Editing a nanobody against an Alba-like protein

A lone tryptophan sits on a helix of the target, with a leucine beside it and an arginine one turn away. The target is the DNA/RNA-binding protein Alba-like domain-containing protein from candidate division MSBL1, possibly just one domain of it, and the binder is a nanobody of 123 residues. The structures and binding effects described here, however plausible, are computed rather than measured.

Target sequence: MEEIRIGEKSKGEYISAVLWAFRNSHDSVVVAGLGTRISKSFDIVGEVVETLDNVEKKNSETFEKEGVPGIRITLSKREVEK

Starting nanobody: QVQLQESGGGLVQAGGSLRLTCALSERILGNYVMGWFRQPPGKEREFVASLLWKYGAAHYTDSVKGRFTISRDNAENTLYLQMNSLKTEDTAVYYCAARRARYYIDSEDWDYWGQGTQVTVSS

Predicted structure:
């Protein structure tokens, strides 16, 4: 499972990375954002789901790292893969 | 339907630069992935670079990273390939191509292709 950790790069760069991960035969991708990057993580996920026909948000889980809240958002291809 | 027209090819010495242009017949209003491909003499067509039009985000094949830059001008509805530090191995017919992003992960096929422009790099 590929994990993309959201940092200082542009939103477009992260969206492109997620699309590329799915194209390279990954069935699931996790978008993870810590602290102030939580909203950016949701923005990226929203655009990916709107862009691709057969990718959906499966799950979002909160976590904490050294007292800082974060989010892990799992995207998956729909069951029509293969 | 999108029509693509390449220009900017030509003869250049190794180490030189060229800028390829791909004019699109229609404004890109949806999510498209644009690409540049090349076909060297006697070889199959190969991927060079791609760009997610809406965001301008790019990917490159390893052999051109750091030398080539794909970009676009939304107002002019134009895709570019800036080619620097050209090598004789870069000699090929270069094609621009387009596909809708919504199918990007389901198929290797590109929906629209230009006619190609010849790039020749001499030593």
């Amino acid at each position: 499972m590929e994990e993309i950790r959201i940092g200082e790069k542009s939103k477009g760069e992260y969206i492109s990375a997620v699309l590329w991960a799915f194209r390279n035969s990954h069935d699931s991708v996790v978008v993870a954002g810590l602290g102030t990057r939580i909203s950016k993580s949701f923005d990226i996920v929203g655009e990916v789901v709107e862009t691709l026909d057969n990718v959906e948000k499966k799950n979002s889980e909160t976590f904490e790292k050294e007292g800082v809240p974060g989010i892990r958002i799992t995207l998956s291809k729909r069951e029509v893969e293969k | 339907q999108v029509q693509l027209q390449e220009s900017g090819g030509g003869l250049v010495q190794a180490g030189g630069s060229l800028r390829l242009t791909c004019a699109l017949s229609e404004r890109i209003l949806g999510n498209y992935v644009m690409g540049w491909f090349r076909q060297p003499p006697g070889k199959e067509r190969e991927f060079v670079a791609s760009l997610l039009w809406k965001y301008g985000a790019a990917h490159y094949t390893d052999s051109v990273k750091g030398r080539f830059t794909i970009s676009r001008d939304n107002a002019e509805n134009t895709l570019y390939l800036q080619m620097n530090s050209l090598k004789t191995e870069d000699t090929a017919v270069y094609y621009c191509a387009a596909r809708r992003a919504r199918y990007y992960i389901d198929s290797e096929d590109w929906d629209y292709w230009g006619q190609g422009t010849q790039v020749t790099v001499s030593s």

Numbering runs sequentially along each chain, not by an antibody scheme. In the starting model, the nanobody's CDR2 loop meets target G12, I15, S16, L19, W20 and E47. Its CDR3 loop covers target L19, F22 and R23 and extends to target L52, D53, N54 and K77. Every edit is made in the binder, and each variant is built on and compared with the baseline, the best design so far.

The first variant is Y55W+I105Y+S107Y. In CDR2, Y55 rests on target G12, I15 and E47 and hydrogen-bonds to that glutamate. In CDR3, I105 lies against target F22, R23, L52 and K77, and S107 has a backbone hydrogen bond to target R23. The variant is classified, by prediction, as affinity-reducing. It has no reliable pose from which to read contacts, though three larger side chains may crowd the interface.

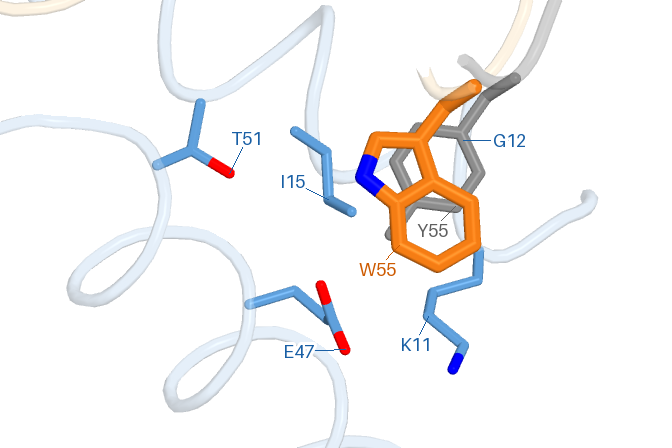
Y55W beside target G12, I15 and E47, with the old side chain in gray, the new one in orange and target residues in blue. Here and below, any dashes link polar atoms that lie close in one sampled model; the text follows the consensus of the predictions, so the two can differ.

Y103N+Y104F changes neighbors in CDR3. Y103 only grazes target D53, while Y104 lies on target L19 and R23 and makes a backbone hydrogen bond to the arginine. Predicted binding far surpasses that of the baseline, and both edits are carried forward. N103 has no lasting contact, whereas F104 keeps the tyrosine's contacts and adds target W20. Shedding the hydroxyl plausibly suits the ring to this nonpolar patch, although either edit could supply the gain.

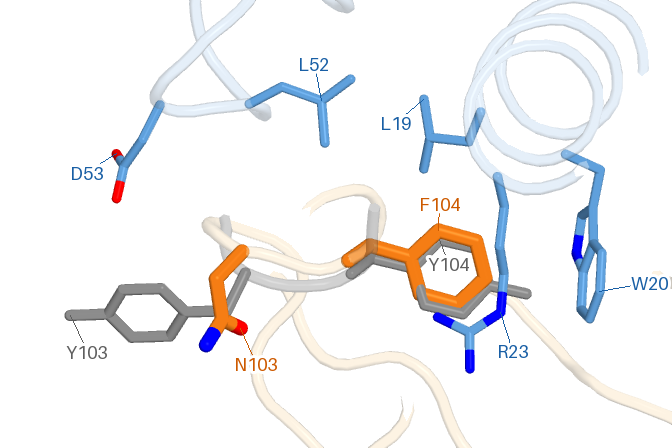
Y103N+Y104F with target L19, W20, R23 and D53.

N31D+H59F+F104E spans all three loops. N31 in CDR1 touches and hydrogen-bonds to target T51, H59 in CDR2 leans on target W20, and F104 covers target L19, W20 and R23. The variant is predicted to bind the target far worse. No dependable pose emerges. Burying a charged glutamate where a phenyl ring sat is probably costly, but the other edits may contribute.

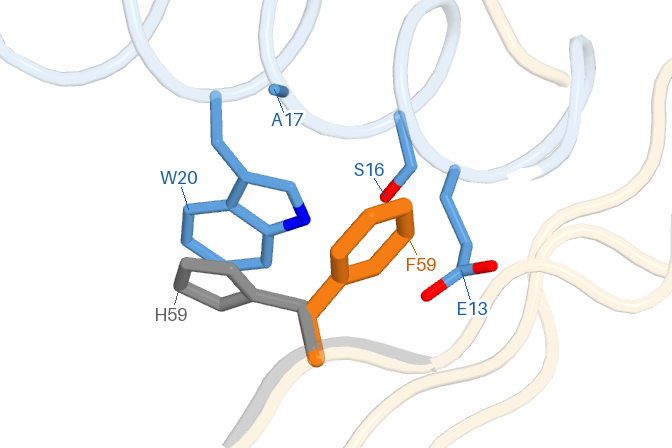
H59F, laid onto the baseline's pose, near target S16 and W20.

R99V+A101L returns to CDR3, where R99 sits near the likewise positive target R23 and A101 just brushes target T51 and L52. Modelled against the target, the variant shows a gain in affinity and becomes the baseline. V99 makes no stable contact, while L101 reaches target L19 and L52. Elsewhere, binder L52 settles on target S16 and L19. Binder R102 trades its packing and backbone bond with target D53 for a backbone bond to target N54, and binder I105 leaves target L52. Reduced charge repulsion and fuller hydrophobic packing may both help.

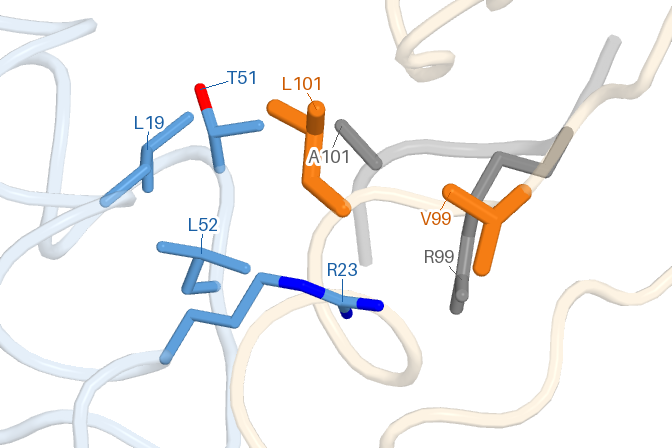
R99V+A101L with target L19, R23, T51 and L52.

The binder is next altered by Y55G+I105V. Y55 still meets target G12, I15 and E47, and I105 now touches target L19, F22, N54 and K77, with a backbone hydrogen bond to the lysine. The predicted grip is greatly loosened, and the binder cannot be placed with confidence. Both edits remove packing surface, and glycine also gives up the hydroxyl available to target E47, which could account for the loss.

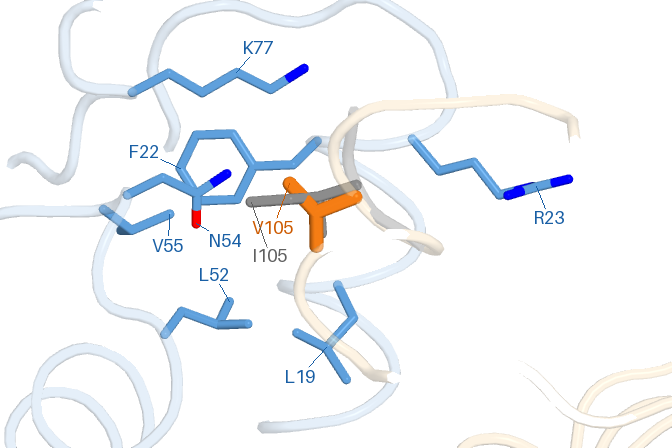
I105V among target L19, F22, N54 and K77.

Y55I+F104I replaces two rings, the first lying on target G12, I15 and E47 and the second on target L19, W20 and R23. Its computed classification is strongly affinity-reducing. The pose is uncertain. Isoleucine is hydrophobic too, so the result suggests that at least one position needs something more specific, such as the size and flat shape of its present ring.

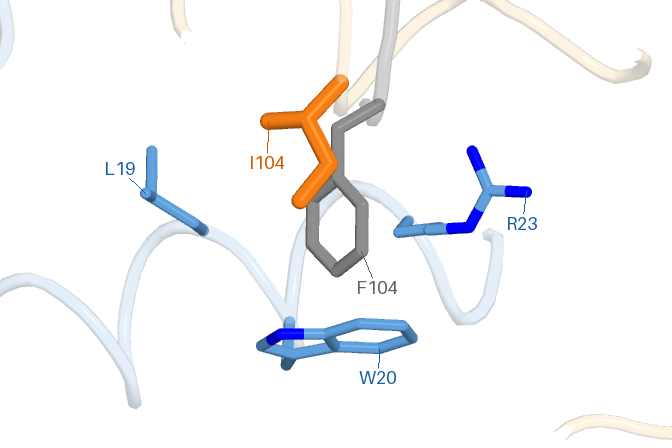
F104I beside target L19, W20 and R23.

L52Y+L101F+R102P edits CDR2 and CDR3. Binder L52 contacts target I15, S16 and L19, and binder L101 contacts target L19 and L52. R102 forms a salt bridge with target D53 and a backbone bond to target N54, close to the positive target K82. Expected binding trails far behind that of the baseline, with no trustworthy pose. The rings may overfill the leucines' spaces, while proline removes a charge and constrains the loop.

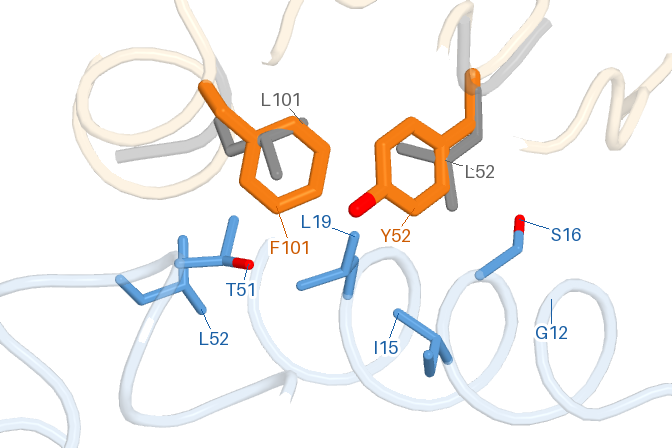
L52Y+L101F near target I15, S16, L19 and L52.

In V33I+S107Q+E108D, the original V33 of CDR1 has no regular target contact, and S107 and E108 of CDR3 each have a backbone hydrogen bond to target R23. The variant is predicted to bind the target better, so all three edits join the baseline. Both backbone bonds persist, I33 lightly touches target L19, and binder I105 regains target L52. The loop may sit more snugly, but these small differences do not clearly explain the gain.

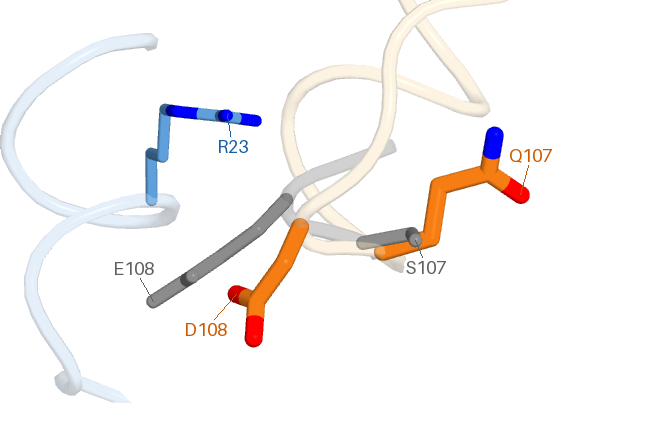
S107Q+E108D beside target R23.

L52V+F104W shrinks one side chain and enlarges another. Binder L52 rests on target I15, S16 and L19, and binder F104 on target L19, W20 and R23. Modelled against the target, the variant shows a large loss in affinity. W104 keeps the phenylalanine's contacts, but V52 only skims target S16 and L19. Binder F47, in the framework, leaves target W20, while binder L101 and I105 part from target L52 and L19, respectively. Meanwhile, binder R102 gains packing with target D53, and binder D106 gains a salt bridge to target K77. The new contacts apparently cannot make up for a looser hydrophobic center.

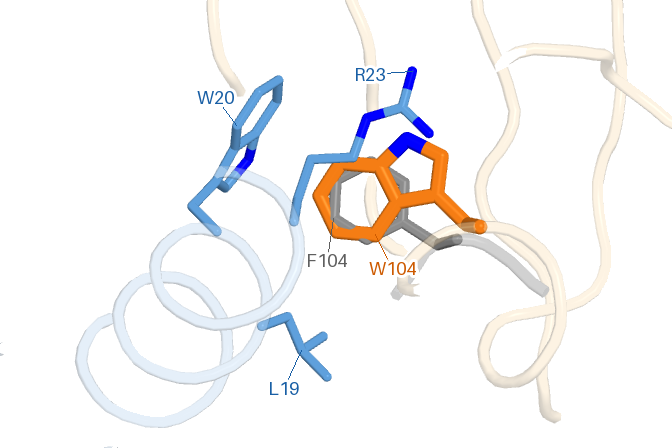
F104W beside target L19, W20 and R23.

The binder is then altered by D106N+Q107K, which makes CDR3 more positive. D106 grazes target N54 and K77, and Q107 holds its backbone bond to target R23. The predicted grip stays about as it was, and the edits are not kept. N106 and K107 repeat the old contacts. A glancing contact and a backbone bond can probably accommodate these particular exchanges among polar side chains.

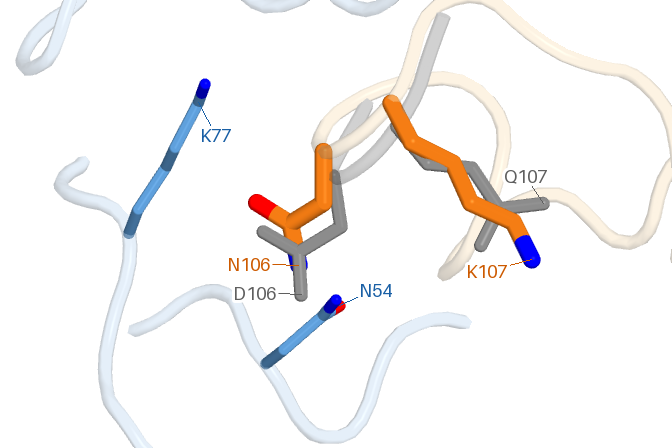
D106N+Q107K near target N54 and K77.

F104P+D106I lies in the same stretch of CDR3. F104 sits against target L19, W20 and R23, with its backbone bonded to the arginine, while D106 has only slight contact with target N54 and K77. The predicted classification is strongly affinity-reducing, and no clear binding arrangement is found. Proline removes the aromatic surface and restricts the backbone, which may upset the approach to target R23. Isoleucine could also be ill suited to its polar surroundings.

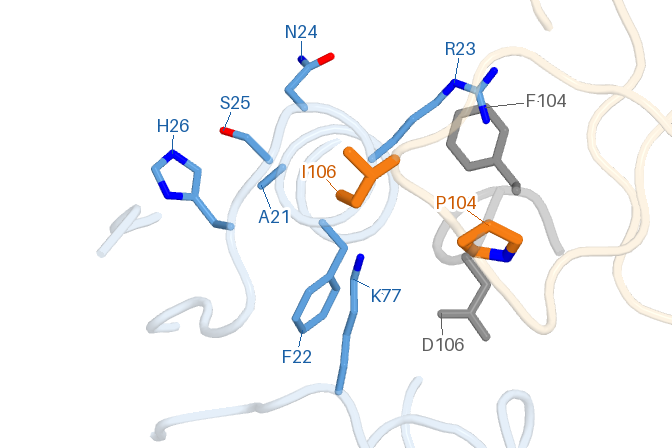
F104P+D106I, laid onto the baseline's pose, near target F22, R23 and K77.

L101N+F104L changes two residues that share target L19. L101 also touches target L52, and F104 also touches target W20 and R23. Computed binding falls well short of the baseline's, and the pose is too doubtful to interpret. Asparagine is close to leucine in size, but its amide would likely lack hydrogen bond partners between two target leucines. At 104, leucine stays nonpolar yet may cover the patch less fully than a ring.

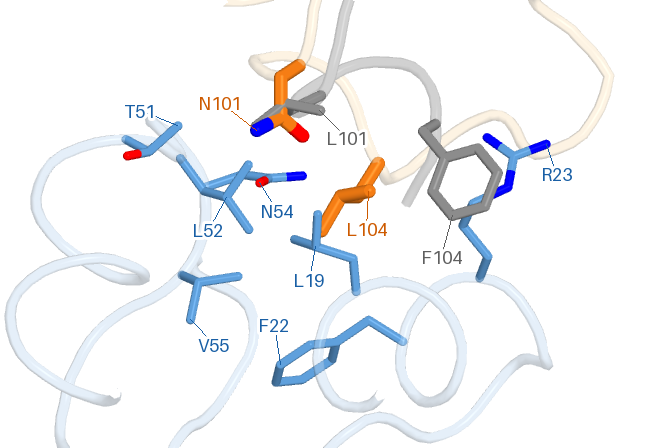
L101N+F104L among target L19, F22, R23 and L52.

K54N+Y55N places two asparagines in CDR2. K54 makes a salt bridge with target E47, and Y55 hydrogen-bonds to the same glutamate while lying over target G12 and I15. The variant is expected to bind the target much worse. Its contacts cannot be read reliably. Asparagine can donate a hydrogen bond, but it is short and neutral, so it probably replaces neither the lysine's charge nor the tyrosine's reach.

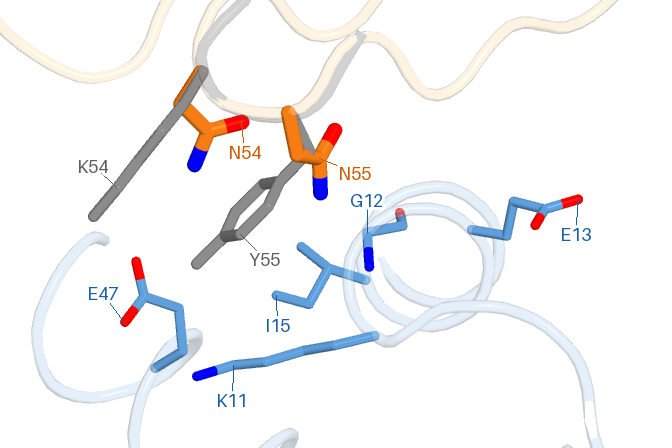
K54N+Y55N, laid onto the baseline's pose, near target G12, I15 and E47.

In S50N+Y55N+L101F, the original S50 of CDR2 just brushes target W20. Y55 meets target G12, I15 and E47, and L101 meets target L19 and L52. Modelled against the target, the variant shows a steep loss in affinity, without a settled pose. Y55N and L101F have each appeared in another poorly performing variant. That casts suspicion on both, through lost packing and crowding respectively, although neither is tested alone.

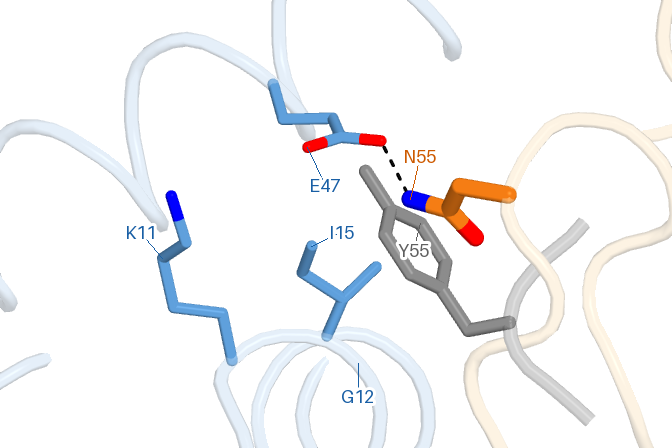
Y55N beside target G12, I15 and E47.

With K54R+L101I, the binder keeps a positive charge at 54 and an aliphatic side chain at 101. K54 pairs with target E47, and L101 rests on target L19 and L52. The predicted grip is loosened. R54 still forms the salt bridge and I101 touches the same two leucines, so the contacts do not explain the loss. Finer geometry may matter, since arginine has a broader tip and isoleucine branches nearer the backbone.

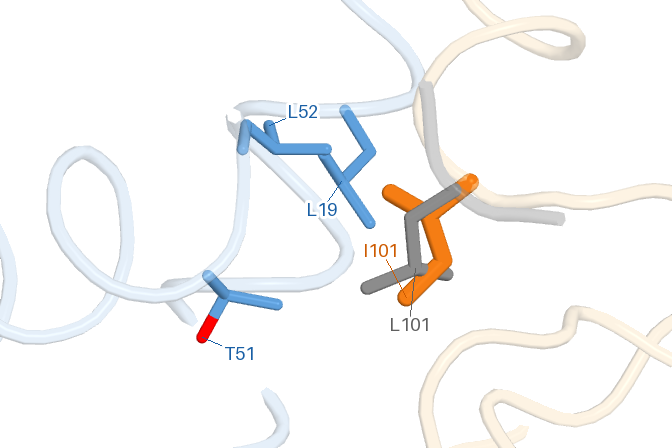
L101I with target L19, T51 and L52.

Y55K+F104L exchanges two aromatic side chains for aliphatic chains, one with a charged tip. Y55 covers target G12, I15 and E47, and F104 covers target L19, W20 and R23. The computed classification is strongly affinity-reducing, and no convincing pose results. Lysine could in principle pair with target E47, but any such attraction seems insufficient to offset the removal of both rings.

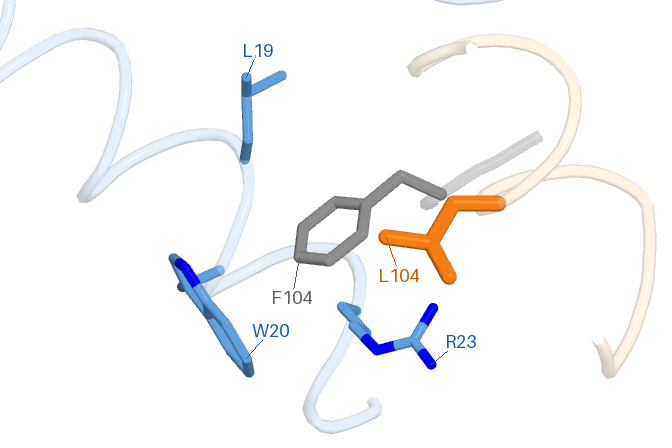
F104L, laid onto the baseline's pose, beside target L19, W20 and R23.

H59Y+L101H+F104W edits three residues around the target's central leucine and tryptophan. H59 leans on target W20, L101 on target L19 and L52, and F104 on target L19, W20 and R23. Predicted binding lags far behind that of the baseline, and the binder's placement is unresolved. Two enlarged rings may compete for room around target W20, while histidine brings polarity into a nonpolar contact.

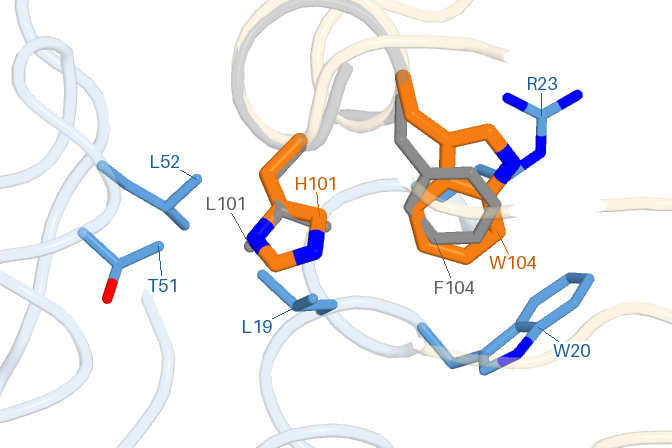
L101H+F104W among target L19, W20, R23 and L52.

The best design overall is V33I+R99V+A101L+Y103N+Y104F+S107Q+E108D. It is predicted to bind far better than the starting nanobody, and its interface is modelled with confidence.

Final nanobody: QVQLQESGGGLVQAGGSLRLTCALSERILGNYIMGWFRQPPGKEREFVASLLWKYGAAHYTDSVKGRFTISRDNAENTLYLQMNSLKTEDTAVYYCAAVRLRNFIDQDDWDYWGQGTQVTVSS

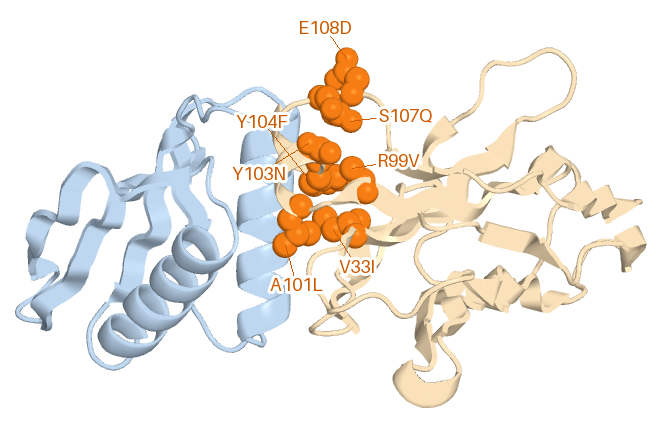
The whole final complex, with the target in pale blue, the binder in pale orange and the side chains that differ from the start as orange spheres.

The predictions favor a closely fitted nonpolar surface around target L19 and W20. In the binder, that means phenylalanine at 104, leucines at 52 and 101, and isoleucine at 105, with F47 and H59 also resting on the target's tryptophan. Around this center they favor matched polar partners: binder K54 and Y55 for target E47, binder R102 for target D53, and backbone hydrogen bonds from binder positions 104, 107 and 108 to target R23. A neutral residue at binder 99, in place of a positive charge near that arginine, may also help, and binder 106 and 107 tolerate at least some polar exchanges.

The predictions disfavor variants that replace binder Y55 or F104, put a polar group or a ring at binder 101, or change the size of binder 52 or 105 in either direction. Because the edits always come in groups, these preferences are inferences about individual positions. Together they suggest that this site needs side chains of a particular shape, and that added bulk or hydrophobicity alone is not enough.